The binder lies over a mixed surface on its target, a bacterial anti-sigma factor antagonist from Streptomycetaceae (the chain shown may be one domain of it). Leucines, a valine and serines line one helix, a threonine and a histidine sit on others, and a neighbouring loop offers a tryptophan and an acidic residue. The binder is a nanobody, which reaches this surface mainly with its three variable loops, CDR1, CDR2 and CDR3. Every structure and every ranking below is a model's computed view of the interface, and nothing here has been measured in a laboratory.

Target sequence: MTTLPPPALRITVTRGARELTVDVAGDLDYDTVDHLVETVSEQLARHPEVRGVRLDFAELSWIDSVGLSALLMIHRRTRAVGGVLYLENRPALLERLLRQTGTLGHLTARPGRDEGATGANVT

Starting binder sequence: QVQLQESGGGLVQAGGSLRLSCAASAALFRNSLNGWYRQAPGKERAAAAAAFGNSVVFAADSVKGRFTISRDNAKNTVYLQMNSLKPEDTAVYYCAALPASRSLELYWGQGTQVTVSS

In silico complex, binder last:
């Protein structure tokens, strides 16, 4: 048994009238990303009135390529139901990852303002 | 040792097609975000498409509907199918991998030239 059995990721959901705010604390990696993707997907399915998904990374400790892939998937699923994704309070680690991979524009694009964002998901 | 190796570039007429291949080491294929980037003359290197696992997770608006990224898990190979090519697609195309590691290091192939003539 390690020193702490609880999961390395804590997710707190706060829902407004048309917005979903999801606090993402801890590590986004292979062991934890499914929890986040499933949480957001379930909220979008249960609440079709949601038009904004705000991921708050103020307490994000770590993210790797698996975590980035999950953010790209969340973006795709949010856009599929007409919503807009917001990546708020990005720590330096996340900002650097998004810039070096060229995904920042894509993940922060808003409808009607996309000027060559770094792409869209197909699957 | 070469960890990512592109092939399939060349000269093609506008409207034509090319398929790029990227042979990756297992370390740069498994649990990695794999992508294709391109650098046109005088431009910054820019992301064109990316995949994780069996899912396409990104395609740039400039290539959407024309370029398709795919992966062959048995061969540790990433493909970029490029259709309806335009002269503006002329660039050096690079395979890239971001493995799940603490370094967050983006690995690059050597590049393959694609030239689209009018």
């Amino acid at each position: 048994m390690t020193t702490l059995p609880p999961p390395a990721l804590r997710i707190t959901v706060t829902r407004g009238a048309r917005e979903l705010t999801v606090d993402v604390a801890g590590d986004l990696d292979y062991d934890t990303v499914d929890h986040l993707v499933e949480t957001v997907s379930e909220q979008l399915a249960r609440h079709p009135e949601v038009r904004g998904v705000r991921l708050d990374f103020a307490e994000l400790s770590w993210i790797d390529s698996v975590g980035l892939s999950a953010l790209l998937m969340i973006h795709r699923r949010t856009r599929a139901v007409g919503g807009v994704l917001y990546l708020e309070n990005r720590p330096a680690l996340l900002e650097r990852l998004l810039r070096q991979t060229g995904t920042l524009g894509h993940l922060t694009a808003r409808p009607g303002r996309d000027e060559g964002a770094t792409g869209a998901n197909v699957t | 040792q070469v960890q990512l190796q592109e092939s399939g570039g060349g000269l093609v007429q506008a409207g034509g097609s090319l398929r790029l291949s990227c042979a990756a080491s297992a370390a740069l294929f498994r649990n990695s975000l794999n992508g294709w980037y391109r650098q046109a003359p005088g431009k910054e290197r820019a992301a064109a498409a990316a995949a994780f696992g069996n899912s396409v997770v990104f395609a740039a608006d400039s290539v959407k509907g024309r370029f398709t990224i795919s992966r062959d898990n048995a061969k540790n190979t990433v493909y970029l199918q490029m259709n309806s090519l335009k002269p503006e697609d002329t660039a050096v195309y690079y395979c890239a991998a971001l493995p799940a590691s603490r370094s967050l290091e983006l690995y690059w192939g050597q590049g393959t030239q694609v030239t689209v003539s009018s």

Numbering is sequential along each chain. In the starting model, the binder's Leu33 (CDR1) rests against the target's Leu68 and Leu72, Phe52 (CDR2) covers Val66 and Ser69, and Phe58 (CDR2) meets His106. In CDR3, Leu98 and Ala100 each make a backbone hydrogen bond to Ser65, while Leu104 lies near Trp62, Asp64 and Leu93. From the framework, Tyr37 hydrogen-bonds to the backbone of Thr101. Asp61, also framework, sits uncomfortably near the target's Asp114, since both are negative.

Each step edits the working design, and its edits are kept only if the result ranks higher.

Step 1: S32R, V56L and L98I

Ser32 in CDR1 only grazes the target's Ser65, and Val56 in CDR2 has no lasting contact. Leu98 in CDR3 sits against Ser65 and bonds to it through its backbone. What happens when the first becomes a large, charged arginine and the other two trade one greasy side chain for another?

Prediction: the variant ranks far lower, and the working design stays as it is. The model finds no placement it trusts, so there are no new contacts to read. Arginine's bulk and charge at position 32 may be hard to fit, but the three edits cannot be separated.

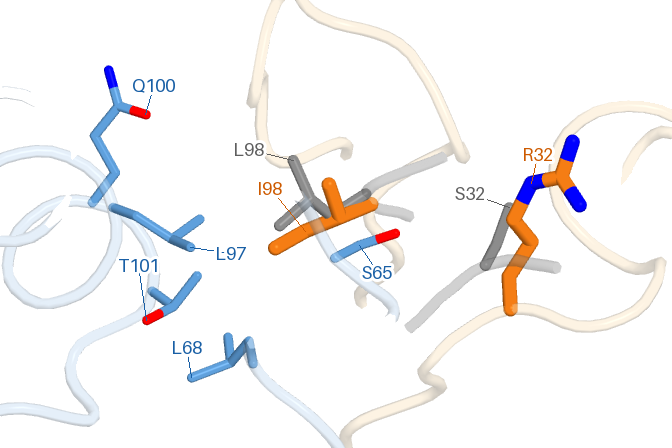
S32R and L98I near the target's Ser65, Leu68 and Thr101, with the old side chains in gray, the new ones in orange and the target's residues in blue. Throughout, dashed lines are the polar contacts of just the one model drawn; a bond that most other predictions lack is treated as absent in the text.

Step 2: R102L and L104P

Both residues belong to CDR3. Arg102 lies against the target's Trp62, and Leu104 touches Trp62, Asp64 and Leu93. Can the loop do without arginine's charge and take a rigid proline two positions later?

Prediction: this is a poorer predicted binder, and neither edit is kept. Leu102 still meets Trp62, but Pro104 makes only faint contact with Trp62, Arg96, Leu97 and Gln100. Proline's smaller side chain probably fills less of the space that leucine occupied.

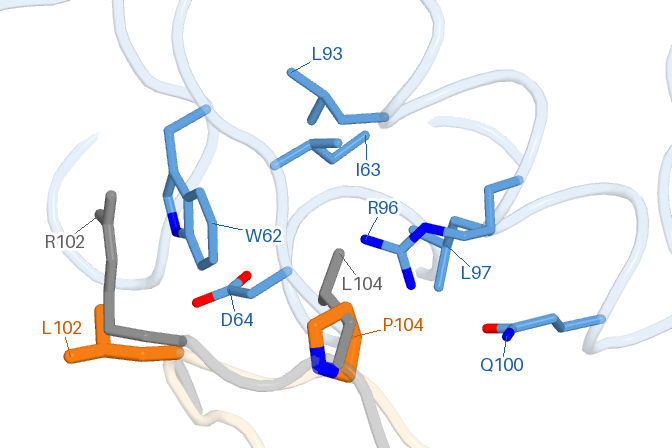
R102L and L104P beside the target's Trp62, Asp64, Leu93 and Leu97.

Step 3: S55Y, F58V and L106M

In CDR2, Ser55 brushes the target's Met73 and Phe58 rests on His106. In CDR3, Leu106 lightly touches Gln100. Does a new aromatic ring at 55 make up for losing one at 58, with methionine at 106?

Prediction: predicted affinity is lower, and the working design is unchanged. Tyr55 reaches Leu72 and Met106 settles on Gln100, yet the whole binder shifts. Val58 now meets Thr103 instead of His106, and Leu33 loses both Leu68 and Leu72. One plausible reason is that valine is too small to hold the place of phenylalanine.

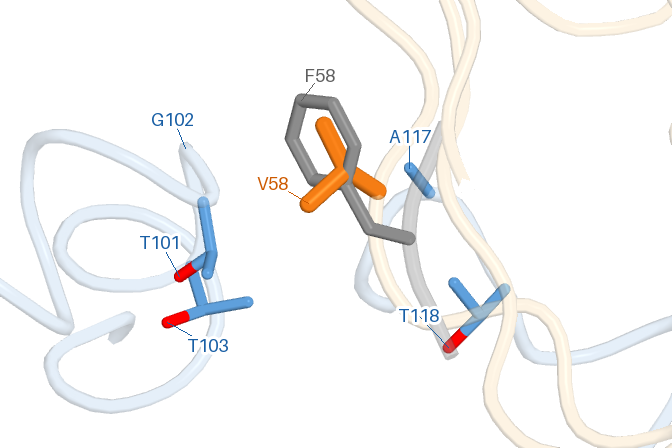
F58V near the target's Thr101 and Thr103, with the old binder laid onto the new pose.

Step 4: S32T, A100M and L106A

Ser32 has its slight contact with the target's Ser65, Ala100 bonds to Ser65 through its backbone, and Leu106 skims Gln100. Here position 32 gains a little bulk, position 100 gains a lot, and position 106 loses most of its side chain. Does the CDR3 loop tolerate that exchange?

Prediction: the variant ranks far lower and is dropped. No trustworthy placement emerges, so the contacts cannot say which edit matters. Long methionine in place of small alanine, close to the target, is one possible source of trouble.

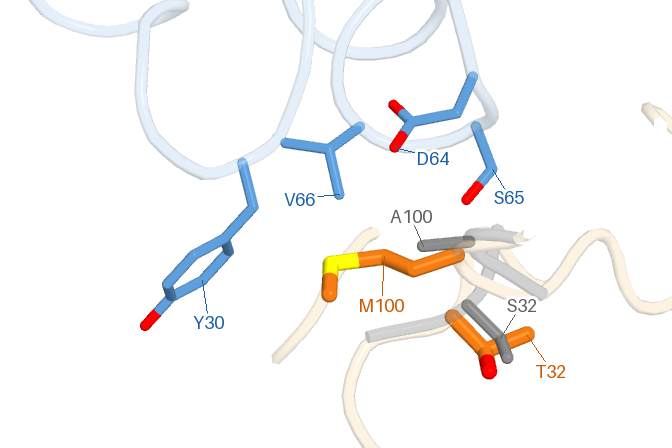
S32T and A100M near the target's Tyr30, Asp64, Ser65 and Val66.

Step 5: N31G, L104N and L106I

Asn31 in CDR1 makes a backbone hydrogen bond to the target's Ser65. Leu104 lies against Trp62, Asp64 and Leu93, and Leu106 touches Gln100 only lightly. Is it worth giving up a greasy residue at 104 for a polar one, while 31 loses its side chain and 106 changes shape?

Prediction: the variant ranks higher, and all three edits join the working design. Gly31 merely grazes Ser65, and Leu33 loses Leu72. In return, Asn104 touches Trp62 and Leu97 and its side chain hydrogen-bonds to the backbone of Ile63, while Ile106 rests on Gln100 and Thr101. Asparagine's polar side chain can make a bond that leucine's cannot, which may contribute to the gain.

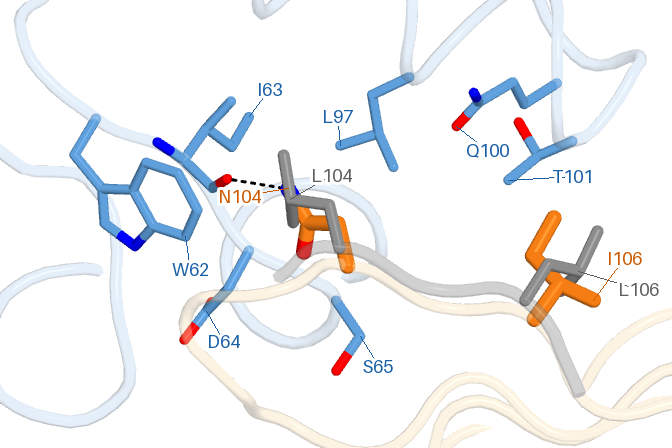
L104N and L106I among the target's Trp62, Ile63, Leu97, Gln100 and Thr101.

Step 6: F52N and S101K

Phe52 in CDR2 covers the target's Val66 and Ser69, and Ser101 in CDR3 passes close to Trp62 and Asp64. Can a small polar residue replace the ring, and does a positive lysine find a partner in the negative Asp64?

Prediction: it is a far poorer predicted binder, and the working design stands. The model commits to no placement, so any pairing between Lys101 and Asp64 remains unseen. Asparagine lacks the broad aromatic face that phenylalanine offers Val66, a likely but unproven cause.

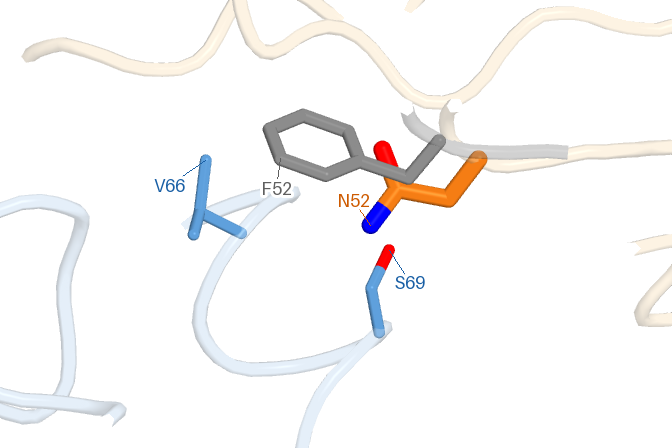
F52N over the target's Val66 and Ser69.

Step 7: L33R and L98N

Leu33 in CDR1 rests on the target's Leu68. Leu98 in CDR3 sits against Ser65 and makes a backbone hydrogen bond there. What if both leucines turn polar, one of them charged?

Prediction: the ranking falls a long way, and both edits are discarded. No reliable pose comes back. A charged arginine is probably a bad match for a greasy neighbour such as Leu68, though L98N may share the blame.

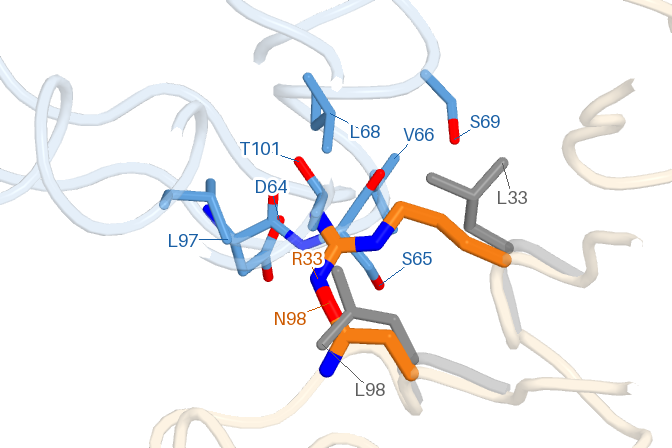
L33R and L98N near the target's Ser65, Leu68 and Thr101, with the variant laid onto the earlier design's pose.

Step 8: F52Y and A100P

Phe52 still covers the target's Val66 and Ser69, and Ala100 still bonds to Ser65 through its backbone. How does the interface respond to a ring that carries a hydroxyl, and to a proline in CDR3?

Prediction: this is a better predicted binder, and both edits are carried forward. Tyr52 keeps the contacts with Val66 and Ser69. Pro100 gives up the backbone bond but now lies against Val66. Greasy contact there may offset the lost bond, although the two edits cannot be credited separately.

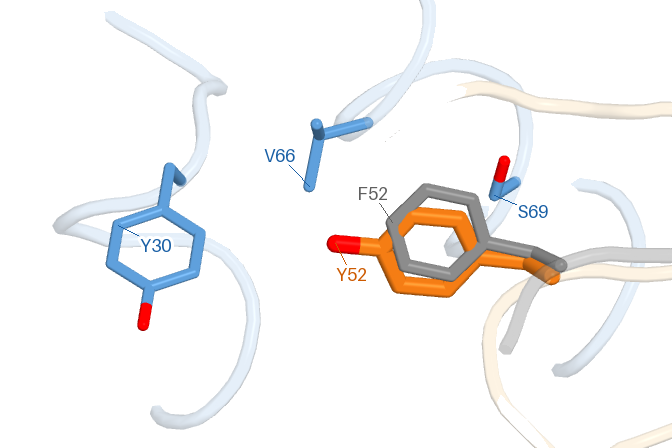
F52Y beside the target's Tyr30, Val66 and Ser69.

Step 9: G31N, N104G and I106L

Gly31 lightly touches the target's Ser65 and Val66. Asn104 contacts Trp62 and Leu97 and bonds to the backbone of Ile63, and Ile106 rests on Gln100 and Thr101. Two of these edits restore starting residues, while the third strips position 104 of its side chain. Does the interface hold?

Prediction: the variant ranks far lower, and the working design keeps Gly31, Asn104 and Ile106. Asn31 adds only a faint touch on Tyr30, Leu106 keeps Thr101 but not Gln100, and Gly104 barely meets Leu97 and Gln100. With no side chain, glycine cannot make the bond to Ile63, which is a likely part of the loss.

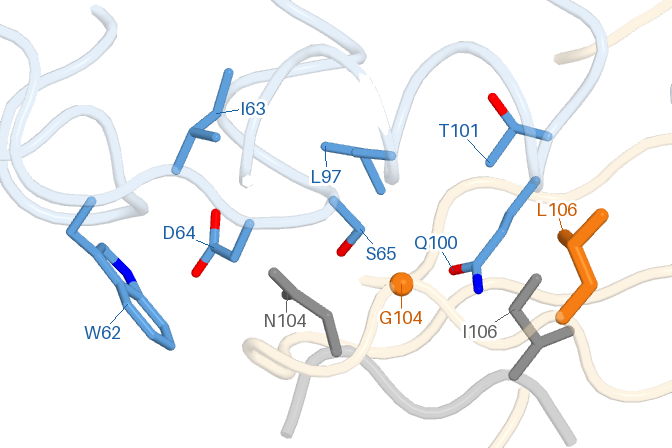
N104G and I106L among the target's Trp62, Ile63, Leu97, Gln100 and Thr101.

Step 10: F58L and S103N

Phe58 in CDR2 touches the target's Leu72 and His106. Ser103 in CDR3 has no steady contact. Is an aromatic ring needed at 58, or does a smaller greasy side chain serve?

Prediction: predicted affinity is higher, and both edits enter the working design. Leu58 meets the same two residues, Leu72 and His106, and Asn103 still touches nothing steadily. The contacts therefore show that leucine can cover this spot, but they do not explain the improvement.

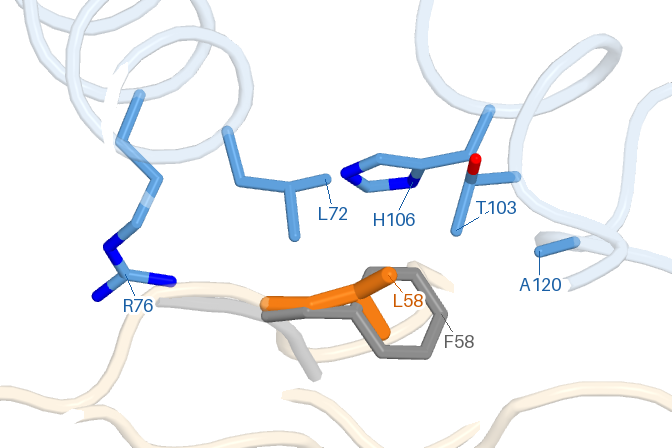
F58L near the target's Leu72, Thr103 and His106.

Step 11: L33I, P99S and S101P

Leu33 rests on the target's Leu68 and Leu72. Pro99 skims Ser65, and Ser101 comes near Trp62 and Asp64. Can isoleucine, as greasy as leucine but differently branched, do the same job while CDR3 loses one proline and gains another?

Prediction: it ranks far lower, and nothing is kept. The binder shifts, leaving Ile33 with a slight touch on Ser65, Ser99 with no steady contact and Pro101 just reaching Trp62. Also gone are the salt bridge from the binder's Asp61 to the target's Arg79, the backbone bond from Leu98 to Ser65, and Ile106's contact with Thr101. These losses fit the lower ranking, but do not reveal which edit causes the shift.

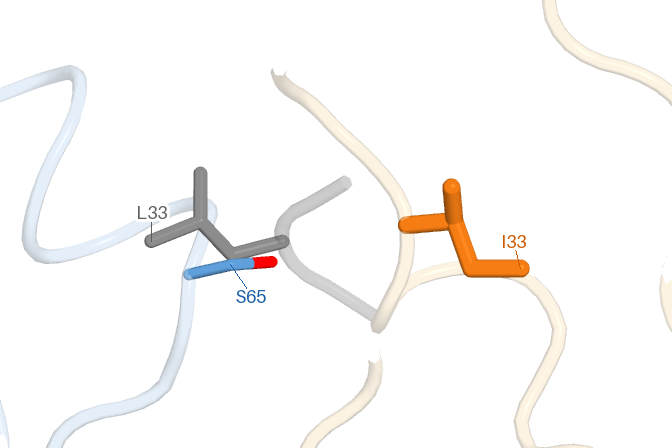
L33I near the target's Ser65, with the old binder laid onto the new pose.

Step 12: P100A and N104L

Pro100 lies against the target's Val66. Asn104 touches Trp62 and Leu97 and bonds to the backbone of Ile63. Both edits bring back starting residues. Do those suit the working design now that its surroundings have changed?

Prediction: the variant is a poorer predicted binder, so Pro100 and Asn104 remain. Ala100 regains its backbone bond to Ser65, and Leu104 touches Trp62, Asp64 and Leu97. Leucine cannot replace asparagine's side-chain bond to Ile63, which may outweigh what is regained.

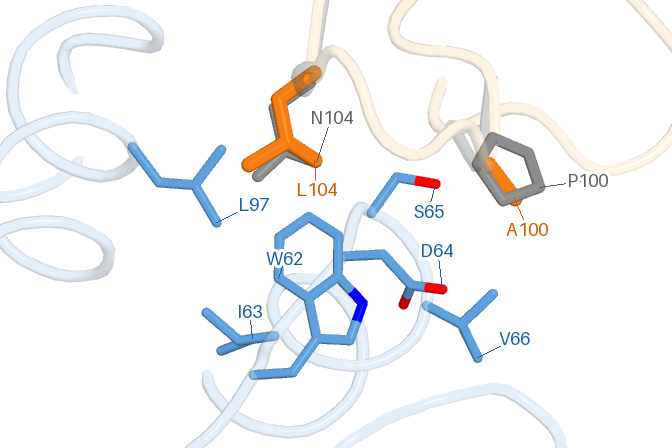
P100A and N104L near the target's Trp62, Ile63, Ser65 and Val66.

Step 13: R30T, N34H and E105P

Arg30 and Asn34 in CDR1 and Glu105 in CDR3 all lack steady contact with the target. Can edits to residues that touch nothing alter the ranking?

Prediction: the variant ranks higher, and all three edits are adopted. None of the new residues gains a steady contact. Elsewhere, Leu98 moves from Ser65 onto Thr101, and Leu33 lets go of Leu72 but not Leu68. These small exchanges do not clearly explain the gain, which might come from the binder's own loops.

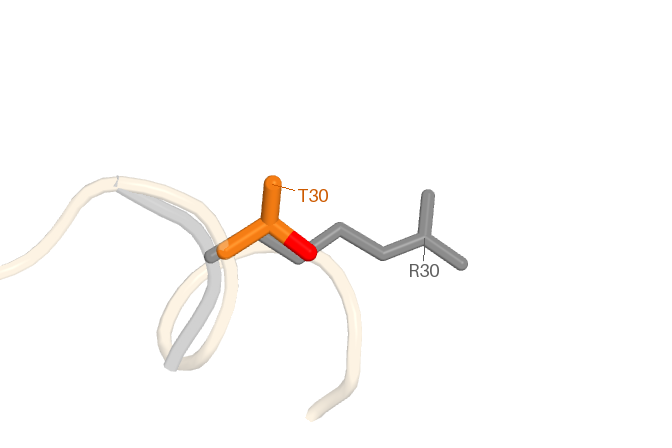
R30T, with no target residue close enough to be drawn.

Step 14: L33R and L58I

Leu33 rests on the target's Leu68, and Leu58 on His106. Arginine was tried at 33 in step 7 alongside a different partner. Does it fare otherwise here, paired with a mild change at 58?

Prediction: the ranking drops far, and the working design is untouched. Again the model offers no dependable pose. Arginine's charge next to Leu68 remains the likelier problem, since isoleucine is as greasy as leucine, but L58I is not cleared.

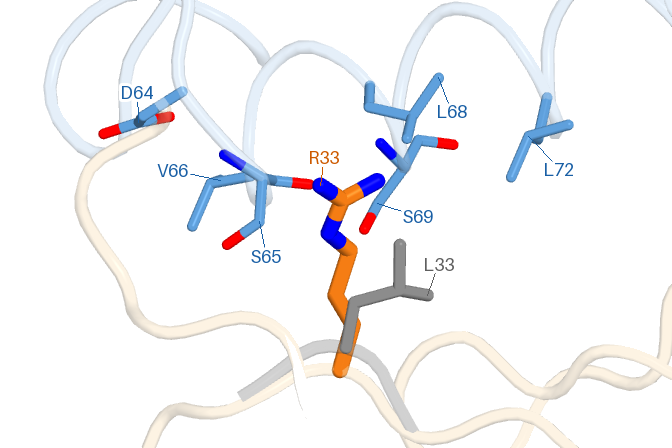
L33R near the target's Ser65, Leu68 and Leu72, with the variant laid onto the earlier design's pose.

Step 15: Y52G and N104F

Tyr52 covers the target's Val66 and Ser69. Asn104 meets Trp62 and Leu97 and bonds to the backbone of Ile63. What if the ring leaves CDR2 and a different one appears in CDR3?

Prediction: this is a far poorer predicted binder, and neither edit is kept. No clear placement results. Glycine has no ring to cover Val66, and phenylalanine has no polar group to bond with Ile63, so either loss could matter.

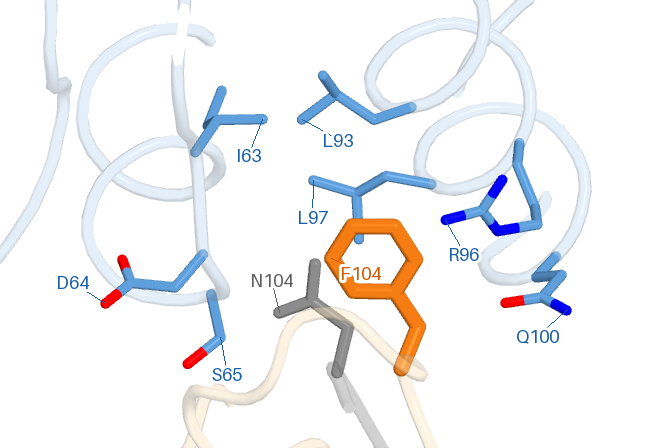
N104F near the target's Ile63, Asp64, Leu93 and Leu97.

The design after the last step

The best design overall is the one reached in step 13, and it ranks far higher than the start. Its modelled interface is confident and includes a salt bridge between the binder's Asp61 and the target's Arg79.

Final binder sequence: QVQLQESGGGLVQAGGSLRLSCAASAALFTGSLHGWYRQAPGKERAAAAAAYGNSVVLAADSVKGRFTISRDNAKNTVYLQMNSLKPEDTAVYYCAALPPSRNNPIYWGQGTQVTVSS

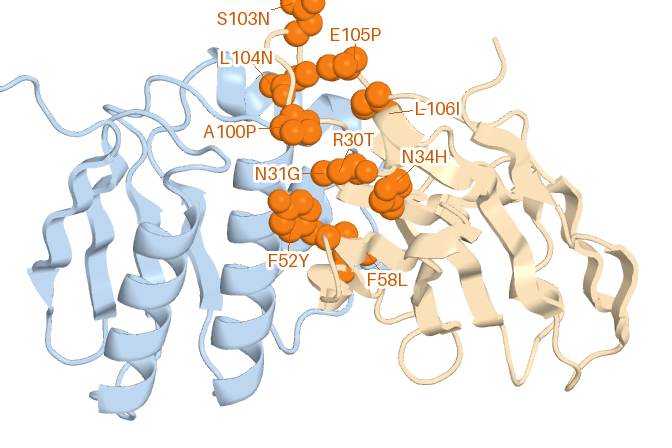
The whole final complex, with the target in pale blue, the binder in pale orange and the side chains that differ from the start as orange spheres.

What this target wants from a binder

The predictions favor a greasy CDR1 residue at 33, facing Leu68. Leucine stays throughout, while arginine, tried twice, and isoleucine, tried once, both arrive in variants that rank far lower. At 52, they favor an aromatic ring over Val66 and Ser69: tyrosine and phenylalanine both hold those contacts, and asparagine and glycine appear only in failures. At 58, leucine covers His106 well; valine and isoleucine do worse, though always in company.

In CDR3, asparagine at 104 is the best-supported choice. Its side chain bonds to the backbone of Ile63, and every variant with proline, glycine, leucine or phenylalanine there ranks lower than the working design of its moment. Leucine at 98 is worth keeping beside Ser65 and Thr101. Proline at 100, against Val66, and isoleucine at 106, on Gln100 and Thr101, belong to the best design, but their separate worth is not isolated.

The predictions warn against charge near Leu68, against removing the ring at 52, and against trading away the polar side chain at 104. They also leave a caution: steps 10 and 13 rank higher for reasons the contacts do not show, so a contact list is only part of the story.